Fitting a minibinder to a CARDB domain-containing protein

How does a helix grip a surface made largely of loops? That was the chemical problem posed by this site on a CARDB domain-containing protein from Enterobacteriaceae. Aromatic rings, charged side chains and exposed backbone lay close together, and a binder covering one kind of group had to accommodate its neighbours too.

The target sequence was: MDAVIQVVVDVNAAENELYGTMSVKNLGKVPVYVDVRYIPQGKYLSSDPLHVVCDGKNIRFSGSRYNLGRGEYYKIEPGESEVSGNVELARNYLIPPGNHNCNFYMNVWATTDPVVINDDRAADFFETRSNVFNLEVNNSHYEKVYNENH

The starting design, a minibinder of 92 residues, was: MEEFYEVYKEALENVKETGEIDEEFVRRALKEKGIDVKGLPIGTFRSFMVVLSFALEALLRNGDFDIDAIVKELRENVEEIERNAAARAARR

A model of the two together, with the target as the first chain:
Amino acid sequence: MDAVIQVVVDVNAAENELYGTMSVKNLGKVPVYVDVRYIPQGKYLSSDPLHVVCDGKNIRFSGSRYNLGRGEYYKIEPGESEVSGNVELARNYLIPPGNHNCNFYMNVWATTDPVVINDDRAADFFETRSNVFNLEVNNSHYEKVYNENH
Amino acid sequence: MEEFYEVYKEALENVKETGEIDEEFVRRALKEKGIDVKGLPIGTFRSFMVVLSFALEALLRNGDFDIDAIVKELRENVEEIERNAAARAARR
């Protein structure tokens, strides 16, 4: 049975904040399972889900990553979606001072194998790429965070 | 939920004493309070650990952190998680 998802990344800059939302919609005919690390429900990242490229240069993830013993997965039924909270990005993707043109996207590995709920070894993983979201970021408001982590 | 935040304060005190995050300490403390991690909204325990890591970062950078400020941060994050859980339920 073919499994198909749509992955969307949206990023917005506000005074003192850079935040993103991530969503996955199940366009297929069977349930799919997606790790919660791709779709944070609160304000903070706990892993490195995004590819962030500013002015052609890769921006590395900075911060703590947690591998909890048993994984947490959304079960997304056909026709349904999961949507993240408004996730703060600037703490973890340290964009240099000044004005930069940045692209944000992610590659989501999902599975149709329900054994992931029990933290068992799963099969049938498939990769889906999101849109590429382009944003001009002026990092005058993030300078302290950048300098403290460089 | 107040028992959850009591455990969090204990975890923060442990971070100050040891200089590290002890996930097993946290899980044990929650179990002793009768809190089932699997019964929490999806992402709540992960949020607990992420916000705990902010405390450790502050400890390493500044030599200290404000427990009440960190607990407030966690409460706000959990409230966002709960709002998102309610929104998911309403869509179904």

Every structure and every effect on binding described here was computed rather than measured. Each trial made a substitution in the best design so far, which we will call the template.

At the start, the binder's third helix lay against target Tyr44, Ser46 and Tyr66, with target Arg37 and Arg91 on its flanks. Its fourth helix followed the target loop from Gln41 to Tyr44 and reached target Glu82.

In the first trial, the sequence containing E23R was predicted to bind more loosely. Glu23, in the binder's second helix, had rested against target Leu68, whereas arginine hydrogen-bonded to the backbone of target Asn67. Binder Arg46 gained a salt bridge to target Glu72 but let go of target Ser46. The new contacts, including some with target Tyr66, apparently did not repay the losses.

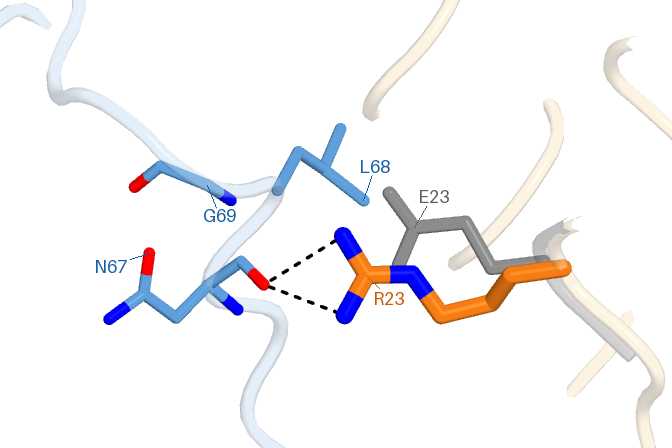
E23R is shown near target Asn67, Leu68 and Gly69, with the old side chain gray, the new one orange and the target's residues blue. Here and below, any dashes link polar atoms that lie close in one sampled model; some don't hold up in repeat predictions, and the text doesn't count them.

For R46P, the predicted outcome was a looser binder than the template. Arg46, in the binder's third helix, had touched target Arg37 despite their like charges, and hydrogen-bonded to target Ser46 and the backbone of Tyr66. Proline only grazed target Ser46 and Glu72. It probably left this patch poorly filled, and its ring may also have strained the helix.

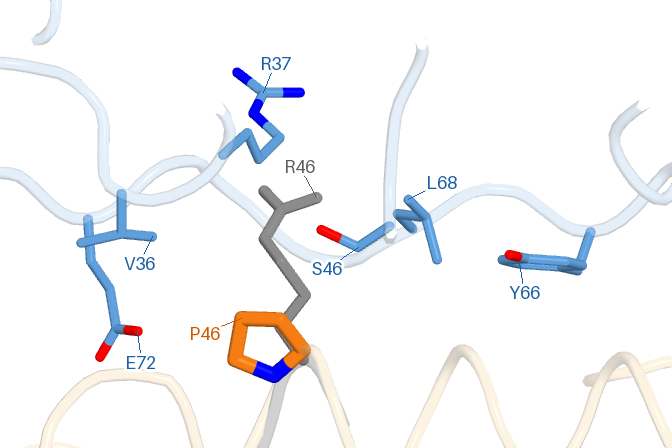
R46P is shown among target Arg37, Ser46, Tyr66 and Glu72.

In our computational screen, N14H was predicted to leave binding about the same. Neither asparagine nor histidine made a lasting contact with the target from this position in the binder's first helix, and the template kept asparagine.

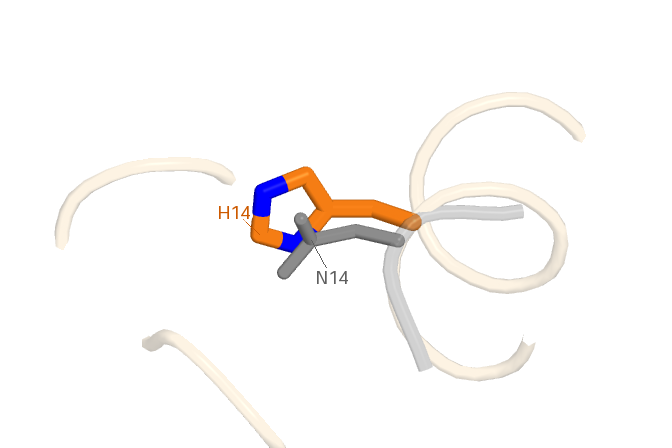
N14H is shown with no target residue close enough to draw.

With I42F, the modelled complex stayed about as strong as before. Ile42, in a binder loop, sat against target Val36, Glu72 and Tyr74. Phenylalanine kept those neighbours and added target Gln41, while binder Arg46 traded target Arg37 for Glu72. There seemed to be room for a ring but little reward for it, so isoleucine stayed.

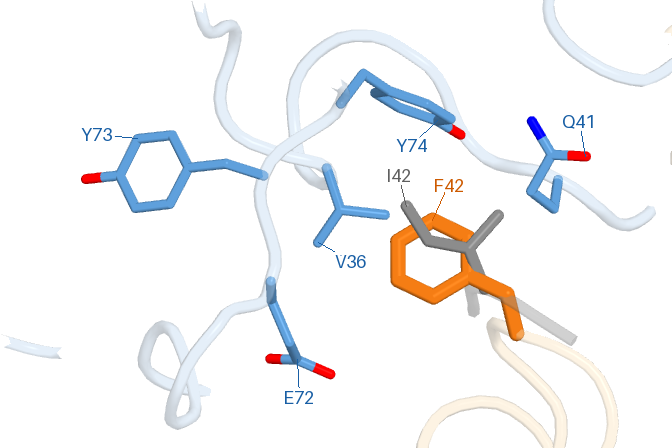
I42F is shown beside target Val36, Gln41, Glu72 and Tyr74.

Variant R46Y roughly matched the template in predicted affinity. Tyrosine removed the like-charge pairing with target Arg37 and spread over target Val36, Arg37, Ser46 and the stretch from Tyr66 to Leu68. A hydrogen bond to the backbone of target Leu68 replaced those arginine had made. Broader packing may simply have balanced what was given up, and the substitution was not kept.

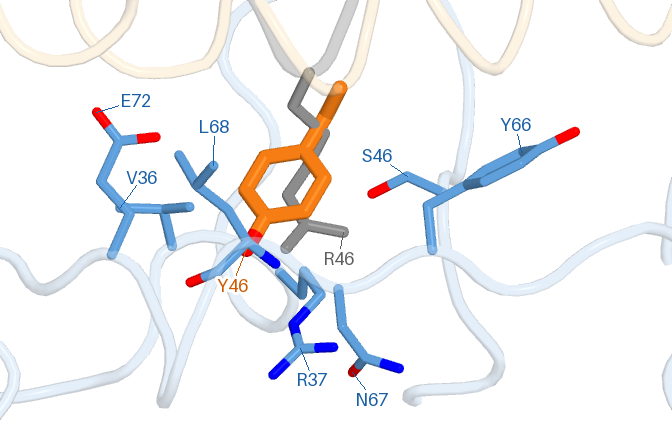
R46Y is shown with target Val36, Arg37, Ser46, Tyr66 and Leu68.

After F54Q, the computed affinity for the target was lower. Phe54, in the binder's third helix, had lain against target Tyr44 and Arg91. Glutamine left both and made a backbone hydrogen bond with target Ser64, which binder Ser53 and Glu57 now also contacted. A flat, nonpolar ring pairs well with both tyrosine and arginine, and the new polar contacts were probably a poor exchange.

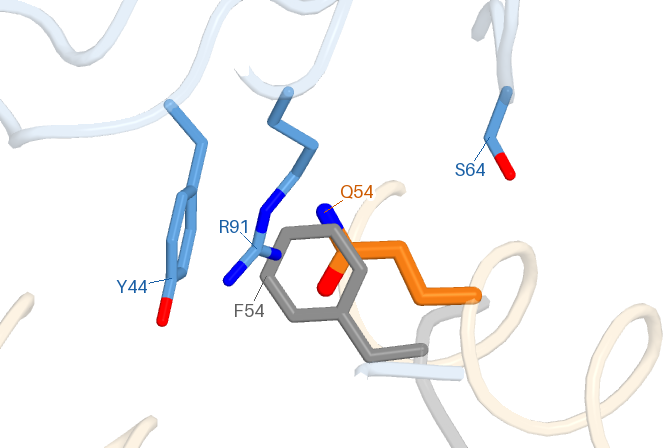
F54Q is shown near target Tyr44, Ser64 and Arg91.

The sequence containing R88W was expected to hold the target more loosely. Arg88, late in the binder's fourth helix, had offered a hydrogen bond to target Gln41 and a salt bridge to target Glu82. Tryptophan settled against target Ser81 and Val83 instead, and the pose shifted. Binder Glu73 lost its hold on target Tyr44, and binder Asn84 its bond to the Gln41 backbone, suggesting that arginine helped to position the whole helix.

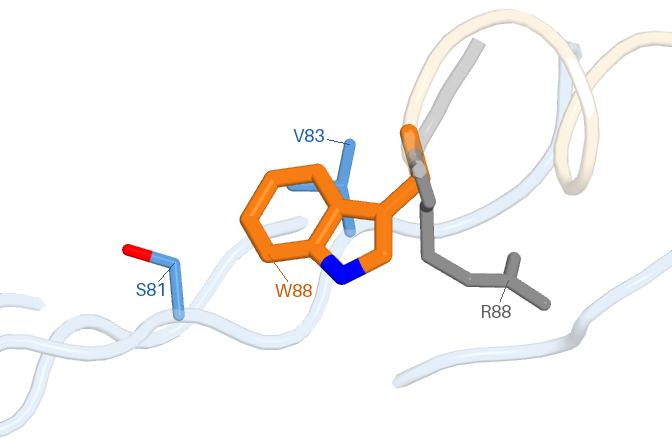
R88W is shown near target Ser81 and Val83, with the old binder laid onto the new pose.

For R46Q, the prediction was a binder on par with the template. Glutamine stayed against target Ser46 and hydrogen-bonded to target Glu72, giving up arginine's own hydrogen bonds. Farther away, binder Glu76 lost its salt bridge to target Lys43. As with tyrosine, removing the positive charge near target Arg37 brought no net benefit.

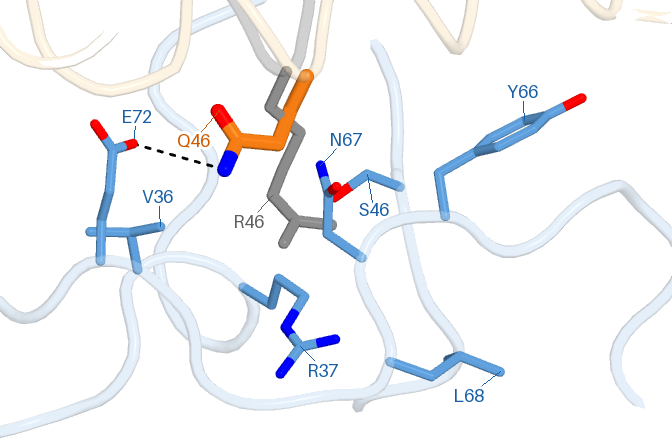
R46Q is shown among target Arg37, Ser46, Tyr66 and Glu72.

In the next trial, R91S was predicted to leave binding essentially unchanged. The binder's own Arg91, at the end of the fourth helix, only brushed target Ser81, Glu82 and Val83, and serine made no stable contact. There was presumably little to lose.

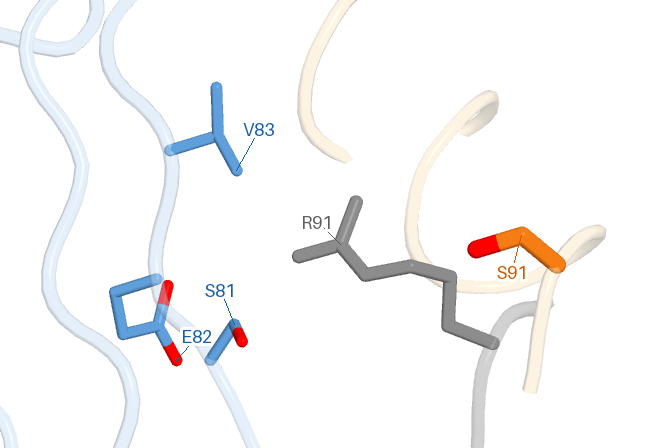
Binder R91S is shown near target Ser81, Glu82 and Val83.

With K38R, the modelled complex held about as well as before. This swap preserved the charge in a binder loop, where neither side chain engaged the target consistently. The starting design was still the template.

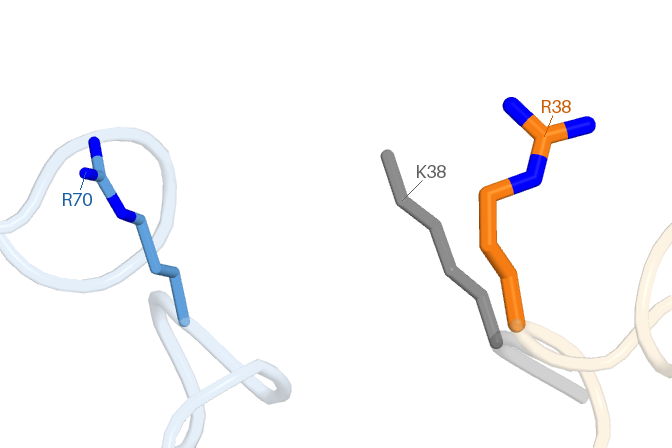
K38R is shown near target Arg70.

Variant N77D had increased predicted affinity relative to the template. Asn77, in the binder's fourth helix, hydrogen-bonded to the backbone of target Lys43 and leaned on target Tyr44. Aspartate did the same, and binder Glu80 slipped off target Gly42, so the contacts alone did not explain the gain. One plausible reason was attraction between the new negative charge and target Lys43, obtained with almost no change of shape. N77D entered the template.

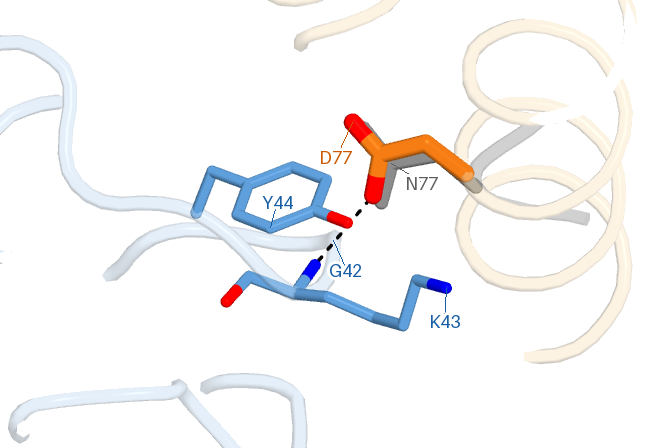
N77D is shown beside target Gly42, Lys43 and Tyr44.

After R46E, the computed affinity was higher than that of the N77D template. Arginine had touched target Val36, Arg37, Ser46, Tyr66 and Leu68, with a hydrogen bond to Ser46. Glutamate rested on target Ser46 and Asn67, near the like charge of target Glu72. Around it, binder Val50 gained target Tyr44 and Tyr66, and binder Val37 gained target Leu68, while binder Glu23 and Phe45 left Tyr66.

Since neutral replacements had not helped earlier, the negative charge may have suited the neighbourhood of target Arg37, although no salt bridge appeared and Glu72 should have opposed it. The surrounding repacking could also have contributed. The template now carried N77D+R46E.

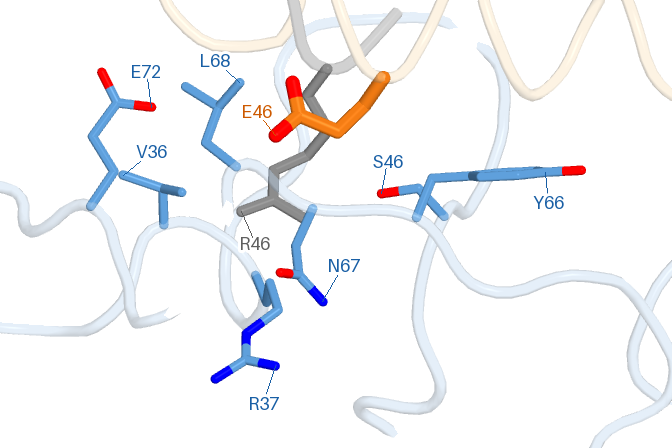
R46E is shown among target Arg37, Ser46, Asn67 and Glu72.

The sequence containing A29K was predicted to bind with much the same tightness. Neither alanine nor the longer, charged lysine found a steady partner on the target from this spot in the binder's second helix, and alanine remained.

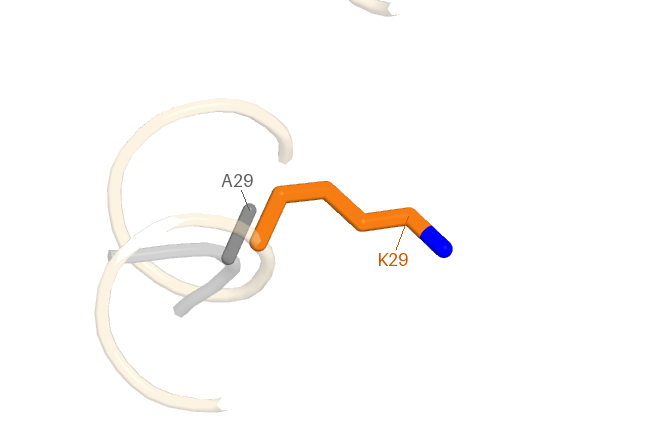
A29K is shown with no target residue near enough to draw.

For M49W, the computed outcome was a binder likely looser than the template. Met49, in the binder's third helix, lay against target Tyr66. Tryptophan reached both Tyr66 and Leu68, but binder Val37, Glu46 and Val50 lost their contacts with target Leu68, Asn67 and Tyr66, respectively. All of these had appeared with R46E. The rigid indole may have crowded out neighbours that flexible methionine could accommodate.

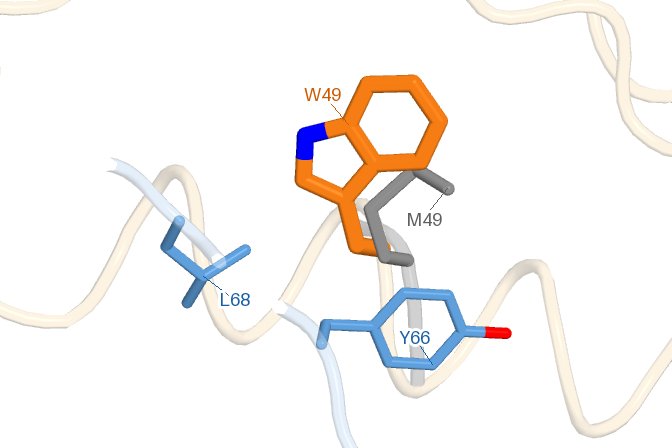
M49W is shown beside target Tyr66 and Leu68.

In our screen, D77T was predicted to weaken binding. Threonine kept aspartate's hydrogen bond to the backbone of target Lys43 and its contact with target Tyr44. Among the changes elsewhere, binder Glu73 lost its salt bridge to Lys43, and binder Asn84 its bond to the target Gln41 backbone. Both neutral residues at position 77 had now fared worse than aspartate with the same direct contacts, which supported a role for charge.

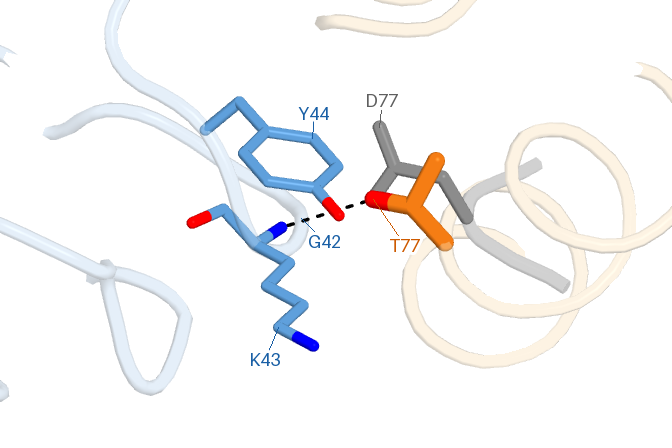
D77T is shown beside target Gly42, Lys43 and Tyr44.

With R61E, the predicted strength of the complex stayed about where it was. Arg61, in the binder's third helix, had hydrogen-bonded to the backbone of target Glu148, which glutamate scarcely reached. That bond seemed to be worth little, but nothing was gained by removing it, and the template kept arginine.

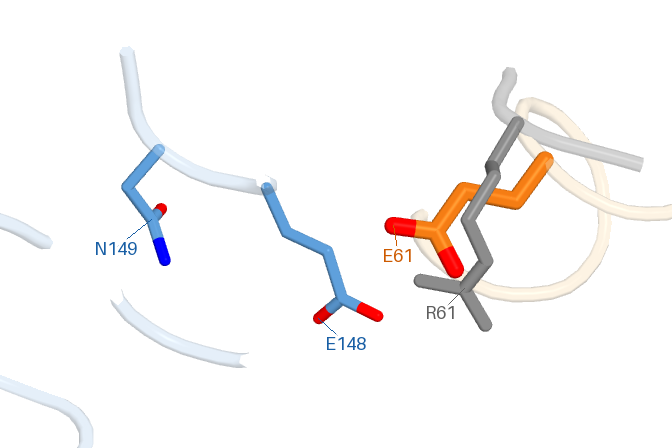
R61E is shown near target Glu148 and Asn149.

Variant F54Y had decreased computed affinity relative to the template. Tyrosine lay against target Tyr44 and Arg91 as phenylalanine had, but the salt bridges from binder Glu57 to target Arg91 and from binder Glu73 to target Lys43 disappeared. The added hydroxyl may have disturbed nearby charged groups or been costly to take out of water. Together with F54Q, this suggested a preference for a wholly nonpolar ring.

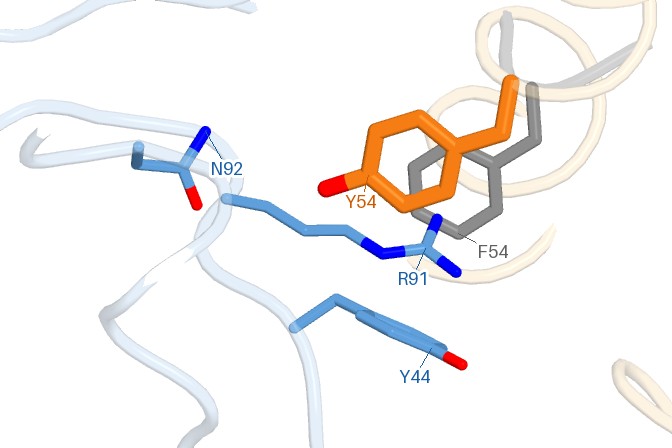
F54Y is shown near target Tyr44, Arg91 and Asn92.

After E80Y, the predicted affinity for the target was higher. In the template, Glu80 of the binder's fourth helix made only glancing contact with target Gln41. Tyrosine covered target Gly42, Lys43 and Gly85 and hydrogen-bonded to the backbone of target Asn86. Glycines leave the backbone exposed, which probably gave the flat ring a surface to lie on. This apparently outweighed the loss of the salt bridge from binder Glu73 to target Lys43 and of some packing by binder Ile81 and Arg88. The substitution was kept.

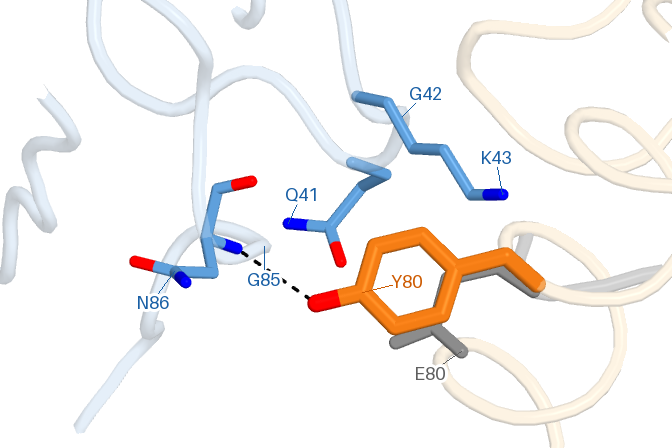
E80Y is shown among target Gln41, Gly42, Lys43, Gly85 and Asn86.

The best design overall therefore carried N77D+R46E+E80Y. It was predicted to bind far better than the starting design, and its interface was modelled with confidence.

Its sequence was: MEEFYEVYKEALENVKETGEIDEEFVRRALKEKGIDVKGLPIGTFESFMVVLSFALEALLRNGDFDIDAIVKELREDVEYIERNAAARAARR

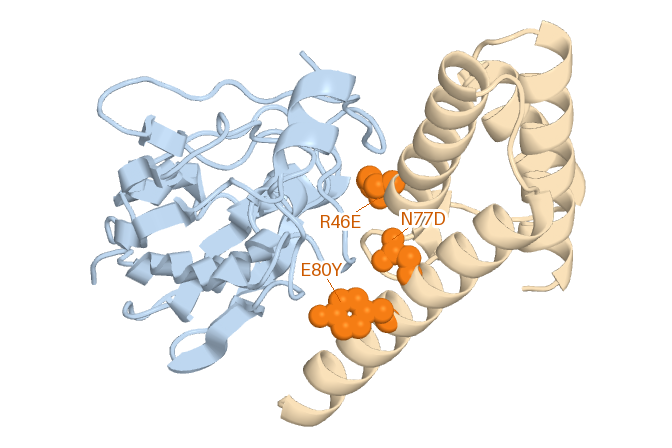
The whole final complex is shown with the target pale blue, the binder pale orange and the side chains of N77D+R46E+E80Y as orange spheres.

What, then, did this target want from a binder? The predictions favored an interface carried by the third and fourth helices. On the third, they favored glutamate at position 46, against target Ser46 and Asn67, flexible methionine at 49, against target Tyr66, and nonpolar phenylalanine at 54, against target Tyr44 and Arg91. Binder Val50 and Val51 filled in around target Tyr44, though neither was varied. On the fourth helix, they favored a short acidic side chain at 77, beside target Lys43, a ring able to hydrogen-bond at 80, over target Gly42 and Gly85, and arginine at 88, paired with target Glu82.

The predictions argued against arginine at binder position 23, proline at 46, tryptophan at 49 or 88, added polarity at 54 and loss of the charge at 77. Substitutions with little or no target contact on either side of the swap made no clear difference. Nor was touching more of the target enough, since larger rings at 42, 46 and 49 brought no predicted gain. Added bulk was favored only at 80, where it turned a nearly idle position into one that both packed and hydrogen-bonded.